Side-chain changes in a minibinder against a YbjN domain protein

The target is a YbjN domain-containing protein from Henriciella. Its binding site spans several strands, a neighbouring helix and an acidic loop, and mixes nonpolar side chains with charged ones.

Target sequence: MKALYAMAAAACLPLAAQAGPVTPSDVEAVLEAYGAEIASSTGVGQDAHVINARLNDRSMYVRLDECDQFDECGIVVMFTAFEIDGDIDEETLLKTNRYNDSFPIGRAFVFPAEDGDGNLVGIDYVIDVSGESVIDGGDVQRFEQAVNTYVKHWVND

The binder is an 86-residue miniprotein that meets this site mainly through helices 3 and 4.

Starting binder sequence: MSPEERRFKDQIRGVLRESLTDEETEEILDELWEEYRKYGNINLVMIKLHDLLKENMAPELAARITAIKFDVNHLLMFFLHRERRR

Computed backbone of the complex, before any changes:
């Protein structure tokens, strides 16, 4: 009857005021709403979680960290990595550092691999979700734009 | 030991201790901190870590070495993010 309908409508207002730790399911929902496809979603140890997704024919990863027993997490990093043909030498480090010095969004990183496996370079983007911050499609958009800028930097620098 | 050095080492000690002795772990932490203190560059710390793990772990543990490096890379990025907010 009408009283149940009114109480349901009133109950929805308090949820809009909450911000806080995000869960892997929250991140998955944001990624899917943005247009990514979830490839895998896996707990790591007792306090972290890694999601692998595909966006625009490219793999990306999201690590959630500082997760509690209810999968509520305090920090999120989105990242992607690319194999390079050569060693991580002075030229690679300088190119990486020039990205970090030139562009305000994302951090370019290097990742030495074992012999026979390709060395990696990549970009990550950290989101602190412990306070009033939330994760939404704007975060995914900023990461996607940073990746595109990084790839252009790597090709043209 | 400064509070920053302690926080740096505490951030990553646990991951290293899973695969290394306490003595090896503390020696590596000292070298990584010195690299970070000197250059302020996580990417240089990661190159140093790679070399130190290869020196201290058997070659057949390559998958474990890779896992440690991924964890440390992100844990140090979290450390850096938090230090900038102090």
């Amino acid at each position: 009857m009408k009283a149940l309908y009114a109480m349901a409508a009133a109950a929805c207002l308090p949820l809009a005021a909450q911000a806080g730790p995000v869960t892997p399911s929250d991140v998955e929902a944001v990624l899917e709403a943005y247009g990514a496809e979830i490839a895998s979603s896996t707990g790591v140890g007792q306090d972290a979680h890694v999601i692998n997704a595909r966006l625009n024919d490219r793999s990306m990863y999201v690590r959630l960290d500082e997760c509690d027993q209810f999968d509520e997490c305090g920090i999120v990093v989105m990242f992607t990595a690319f194999e390079i043909d050569g060693d991580i030498d002075e030229e690679t480090l300088l190119k990486t550092n020039r990205y970090n010095d030139s562009f305000p969004i994302g951090r370019a990183f290097v990742f030495p691999a074992e012999d026979g496996d390709g060395n990696l370079v990549g970009i990550d983007y950290v989101i602190d979700v412990s306070g009033e911050s939330v994760i939404d499609g704007g975060d995914v958009q900023r990461f996607e734009q940073a990746v595109n800028t990084y790839v252009k930097h790597w090709v043209n620098d | 030991m400064s509070p920053e050095e302690r926080r740096f080492k505490d951030q990553i000690r646990g991951v290293l201790r899973e695969s290394l002795t306490d003595e090896e772990t503390e020696e590596i932490l000292d070298e990584l901190w010195e690299e970070y203190r000197k250059y302020g560059n996580i990417n240089l710390v990661m190159i140093k870590l790679h070399d130190l793990l290869k020196e201290n772990m058997a070659p057949e543990l390559a998958a474990r070495i890779t896992a440690i490096k991924f964890d440390v890379n992100h844990l140090l990025m979290f450390f850096l993010h938090r230090e900038r907010r102090r």

All structures and shifts in binding described here are computed from modelled interfaces, and none is measured. Each round makes a change to the current lead, the best binder so far, and is judged against it.

Round 1. Lys69Asp alters a helix 4 lysine that rests on target Phe111 and hydrogen bonds to the backbone of target Pro112. The change is predicted to be severely damaging, and no reliable complex emerges. Aspartate is short and cannot donate that hydrogen bond, and it probably brings an unwelcome negative charge to the target's acidic loop.

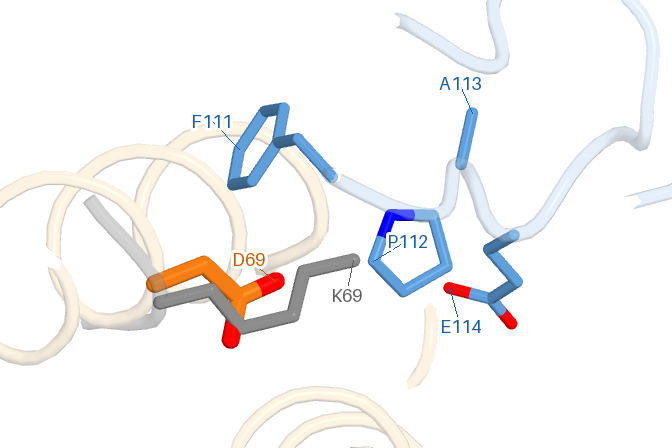
Lys69Asp beside target Phe111, Pro112 and Glu114, with the old side chain gray, the new one orange and target residues blue. Only one of the repeated predictions is pictured each time, with dashes for its possible hydrogen bonds; the discussion ignores those that don't recur across predictions.

Round 2. In helix 3, Ile47Trp replaces a side chain lying against target Val110 and Pro112. The variant ranks far lower and cannot be placed on the target with confidence. The indole ring may be too large for the space that isoleucine fills.

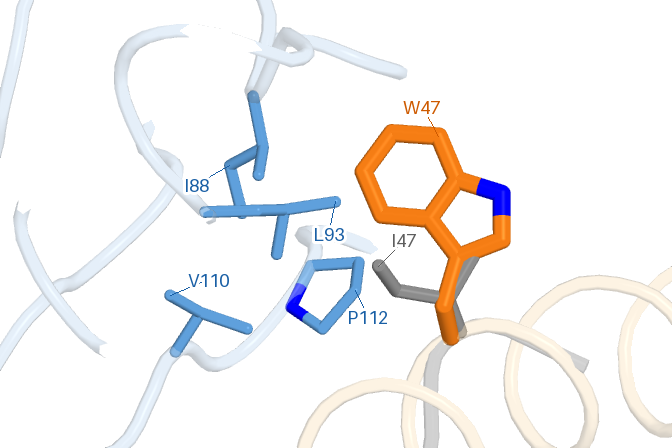
Ile47Trp with target Ile88, Leu93, Val110 and Pro112.

Round 3. His50Tyr, a turn further along helix 3, exchanges a ring that contacts target Pro112. It comes out far behind in the prediction. There is no dependable structure to inspect, but a larger ring may fit poorly against the target loop.

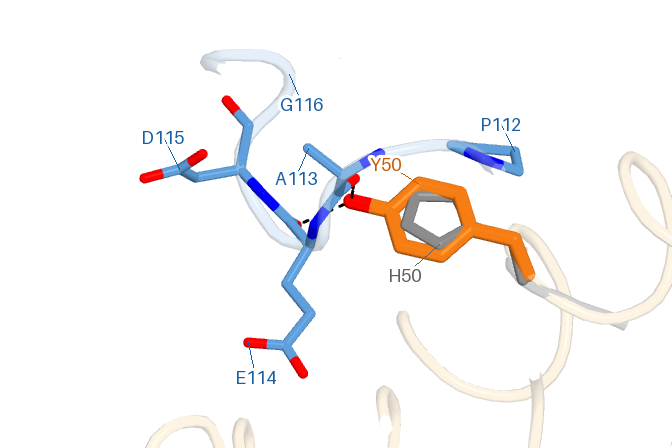
His50Tyr beside the target stretch from Pro112 to Gly116.

Round 4. His74Tyr changes a helix 4 residue that sits against target Arg63 and Phe79. The design ranks lower. Tyrosine keeps those neighbours and also reaches target Val77, so any benefit from the added contact seems to be outweighed by the cost of accommodating its bulk.

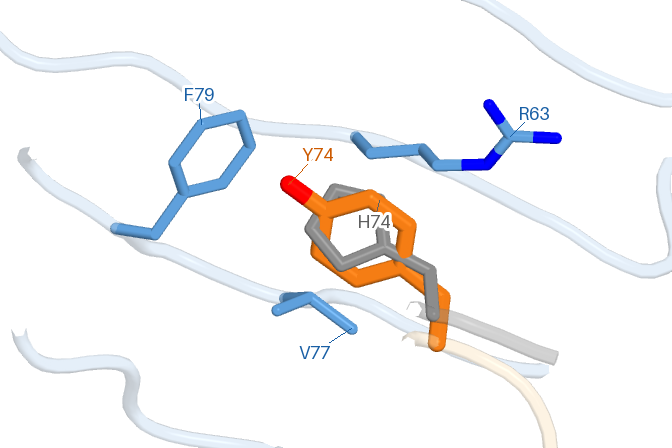
His74Tyr with target Arg63, Val77 and Phe79.

Round 5. Asn43Met replaces a helix 3 amide that hydrogen bonds to the target backbone at Ala108 and Val110 and lies against target Phe109 and Val110. This is predicted to be highly damaging, leaving the binding arrangement uncertain. Methionine cannot reproduce the amide's hydrogen bonds, which probably fix the helix against the target strand.

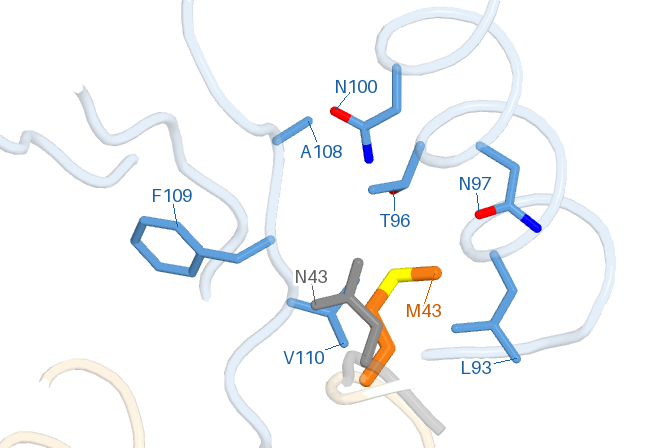
Asn43Met with target Asn100, Ala108, Phe109 and Val110.

Round 6. His74Asp puts an acid in place of the histidine touching target Arg63 and Phe79. The variant ranks far lower, with no trustworthy model of the complex. Although aspartate could in principle pair with the arginine, burying its charge beside the phenylalanine may cost too much.

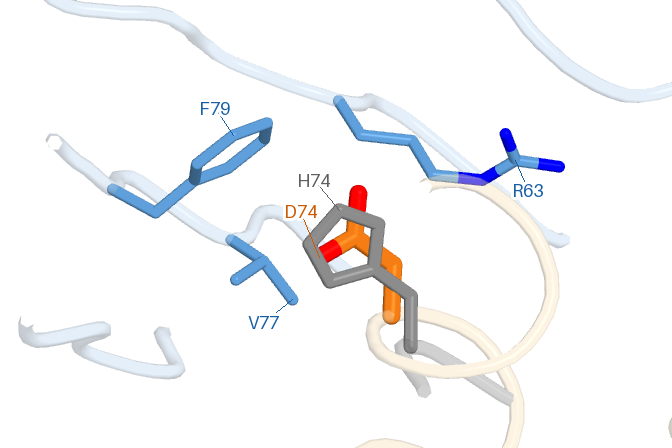
His74Asp with target Arg63, Val77 and Phe79.

Round 7. Phe78Ile removes a helix 4 ring that lies across target Asp65, Ile75 and Val77. The design comes out far ahead in the prediction and becomes the current lead. Isoleucine touches the same residues, which suggests that a compact aliphatic side chain matches the shape of this patch better.

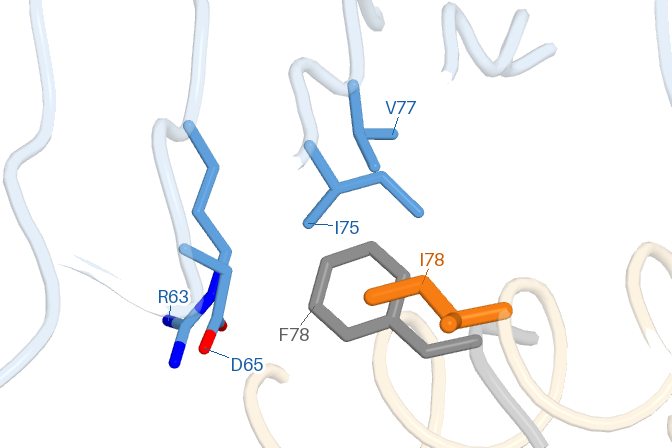
Phe78Ile with target Asp65, Ile75 and Val77.

Round 8. Asn41Met alters a binder loop residue that hydrogen bonds to target Asn97. It ranks far below the current lead. Methionine only grazes that asparagine, while binder Ile47 loses contact with target Val110 and binder Lys69 loses the salt bridge it makes to target Glu114 in the current lead. Binder His50 gains a hydrogen bond to the backbone of target Ala113, apparently too little to compensate.

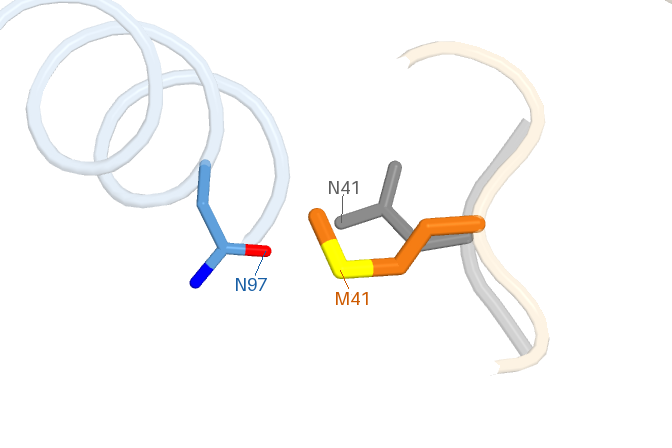
Asn41Met opposite target Asn97.

Round 9. Met77Phe replaces a flexible helix 4 side chain resting on target Arg107, Asp124 and Val126. The change is predicted to be damaging. Phenylalanine retains these contacts and adds target Tyr125, but a rigid nonpolar ring may crowd the charged groups here.

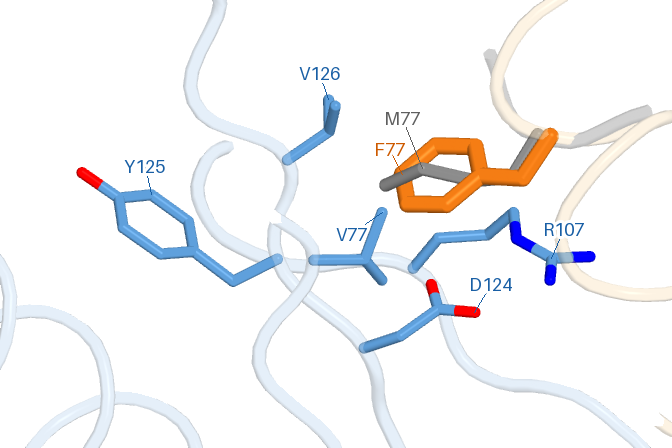
Met77Phe with target Arg107, Asp124, Tyr125 and Val126.

Round 10. His50Phe substitutes a nonpolar ring for the imidazole against target Pro112. The variant falls far behind in the prediction. The new ring touches target Pro112 and Ala113, but binder Thr66 parts from target Phe111, and the salt bridge from binder Lys69 to target Glu114 is lost. Together with the tyrosine result, this suggests that larger rings disturb the fit along the target loop.

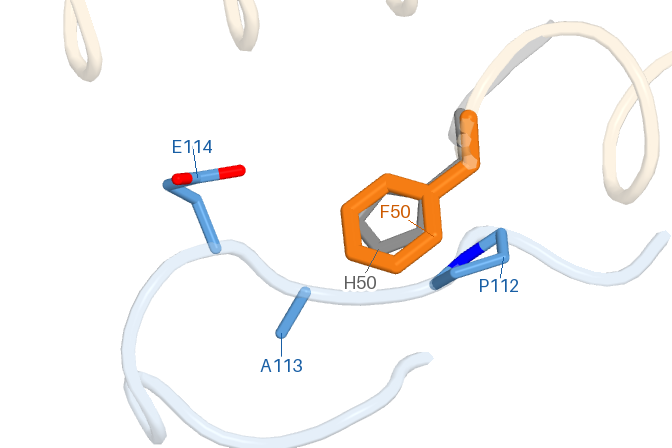
His50Phe with target Pro112, Ala113 and Glu114.

Round 11. Ile78Val shortens the side chain contacting target Asp65, Ile75 and Val77. The change is predicted to be tolerated, ranking about level, and the current lead keeps isoleucine. Valine retains only target Ile75, which binder Arg82 now touches too, perhaps offsetting the lost packing.

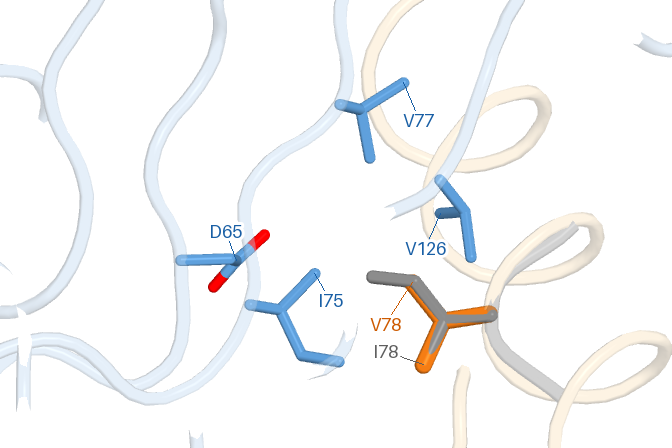
Ile78Val with target Asp65, Ile75, Val77 and Val126.

Round 12. Leu75Tyr enlarges a helix 4 residue that only brushes target Asp65. The design ranks lower. Tyrosine settles against that aspartate, and binder His50 and Lys54 gain hydrogen bonds to the target backbone at Ala113 and Glu114, respectively. Binder Ile47 loses target Val110, which may matter, but these mixed shifts do not clearly explain the result.

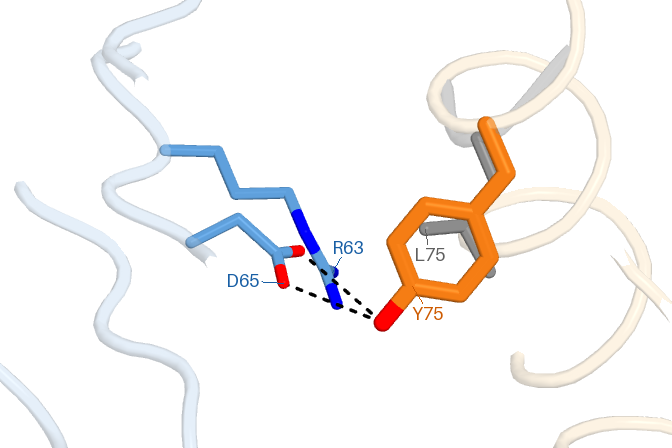
Leu75Tyr with target Arg63 and Asp65.

Round 13. Met77Ala trims the side chain lying on target Arg107, Asp124 and Val126 to a methyl group. This is predicted to be advantageous and is carried forward. Alanine makes scant contact with those residues. Since alanine ranks above methionine and phenylalanine below it, the charged target side chains may need room to pair or stay hydrated.

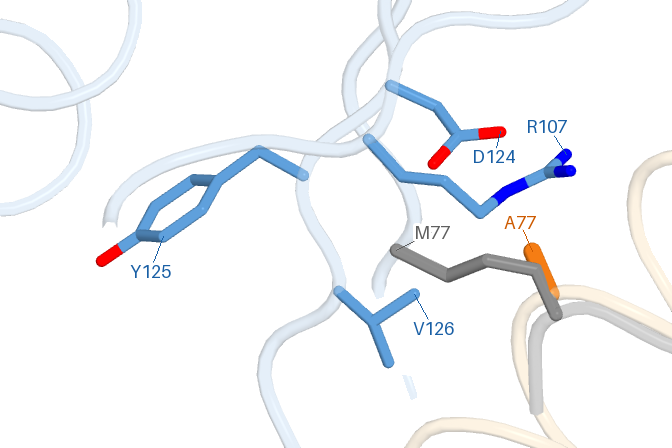
Met77Ala with target Arg107, Asp124 and Val126.

Round 14. Leu44Tyr changes a helix 3 residue that hardly reaches target Leu93. The ranking is essentially unchanged, so the current lead stands. Tyrosine now presses against that leucine, while binder Ile47 leaves it for target Ile88 and Pro112. Packing appears to be redistributed with little net gain.

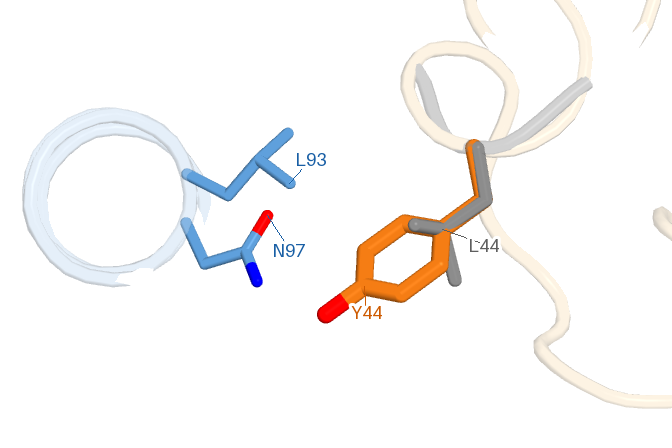
Leu44Tyr with target Leu93 and Asn97.

Round 15. Lys69Ala removes a side chain that lies on target Phe111, hydrogen bonds to the backbone of target Pro112 and pairs with target Glu114. The variant ranks far lower and yields no convincing complex. Because neutral alanine shares the fate of aspartate, losing the lysine's interactions is probably enough to explain both results, even without charge repulsion.

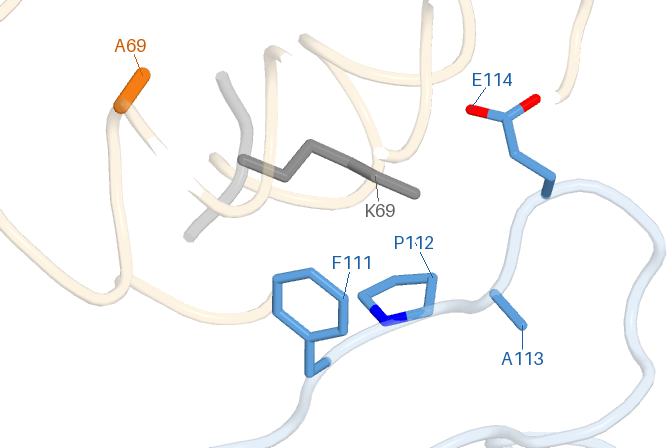
Lys69Ala, laid onto the earlier design's pose, with target Phe111, Pro112 and Glu114.

Round 16. Phe70Tyr adds a hydroxyl to the helix 4 ring that meets target Phe111. It comes out about even in the prediction and is not kept. Tyrosine preserves that contact and also touches target Phe79, so either ring seems to suit this aromatic patch.

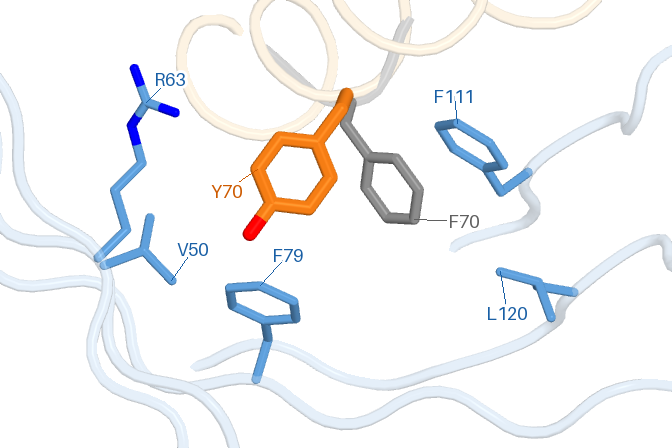
Phe70Tyr with target Phe79, Phe111 and Leu120.

Round 17. His74Asn puts an amide in place of the ring against target Arg63 and Phe79. The design ranks higher and becomes the current lead. Asparagine keeps the same neighbours, and binder Phe70 now reaches target Phe79. A small, neutral polar group plausibly avoids both the bulk of tyrosine and the charge of aspartate.

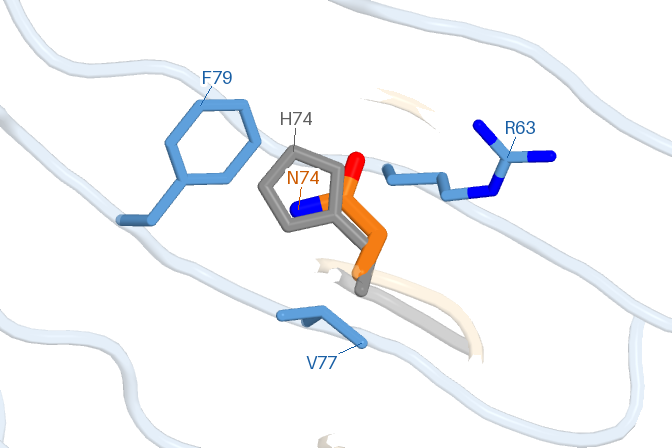
His74Asn with target Arg63, Val77 and Phe79.

The best design overall carries His74Asn + Met77Ala + Phe78Ile. It ranks far higher than the starting binder, and its interface is predicted with confidence.

Final binder sequence: MSPEERRFKDQIRGVLRESLTDEETEEILDELWEEYRKYGNINLVMIKLHDLLKENMAPELAARITAIKFDVNNLLAIFLHRERRR

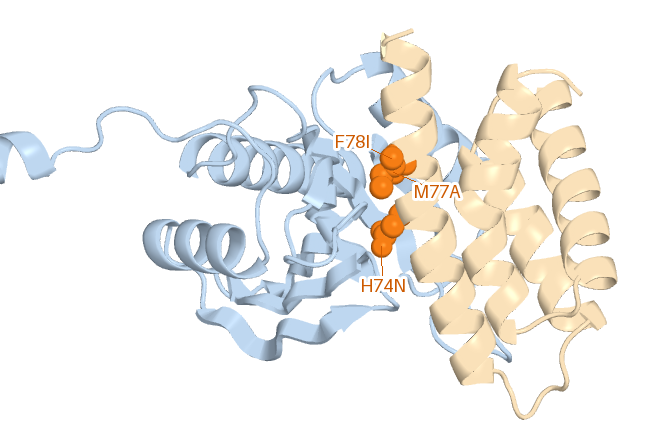
The final complex, with the target pale blue, the binder pale orange and the side chains that differ from the start as orange spheres.

Against this target, the predictions favor a binder with well-placed polar anchors: Asn41 for target Asn97, Asn43 for the target backbone at Ala108 and Val110, and Lys69 for target Phe111, Pro112 and Glu114. Salt bridges from binder Lys54, Asp71 and Arg82 to target Asp115, Arg63 and Glu66, respectively, also appear in the model, though no round tests them directly.

Around these anchors, the predictions favor modest side chains on the binder: isoleucine at 47, histidine at 50, a neutral amide at 74, alanine at 77, and isoleucine or valine at 78. Position 70 accepts phenylalanine or tyrosine, and position 44 leucine or tyrosine. They disfavor removing the anchors, placing aspartate at 69 or 74, and putting large aromatic rings at 47, 50, 74, 75, 77 or 78, even where such a ring touches more of the target.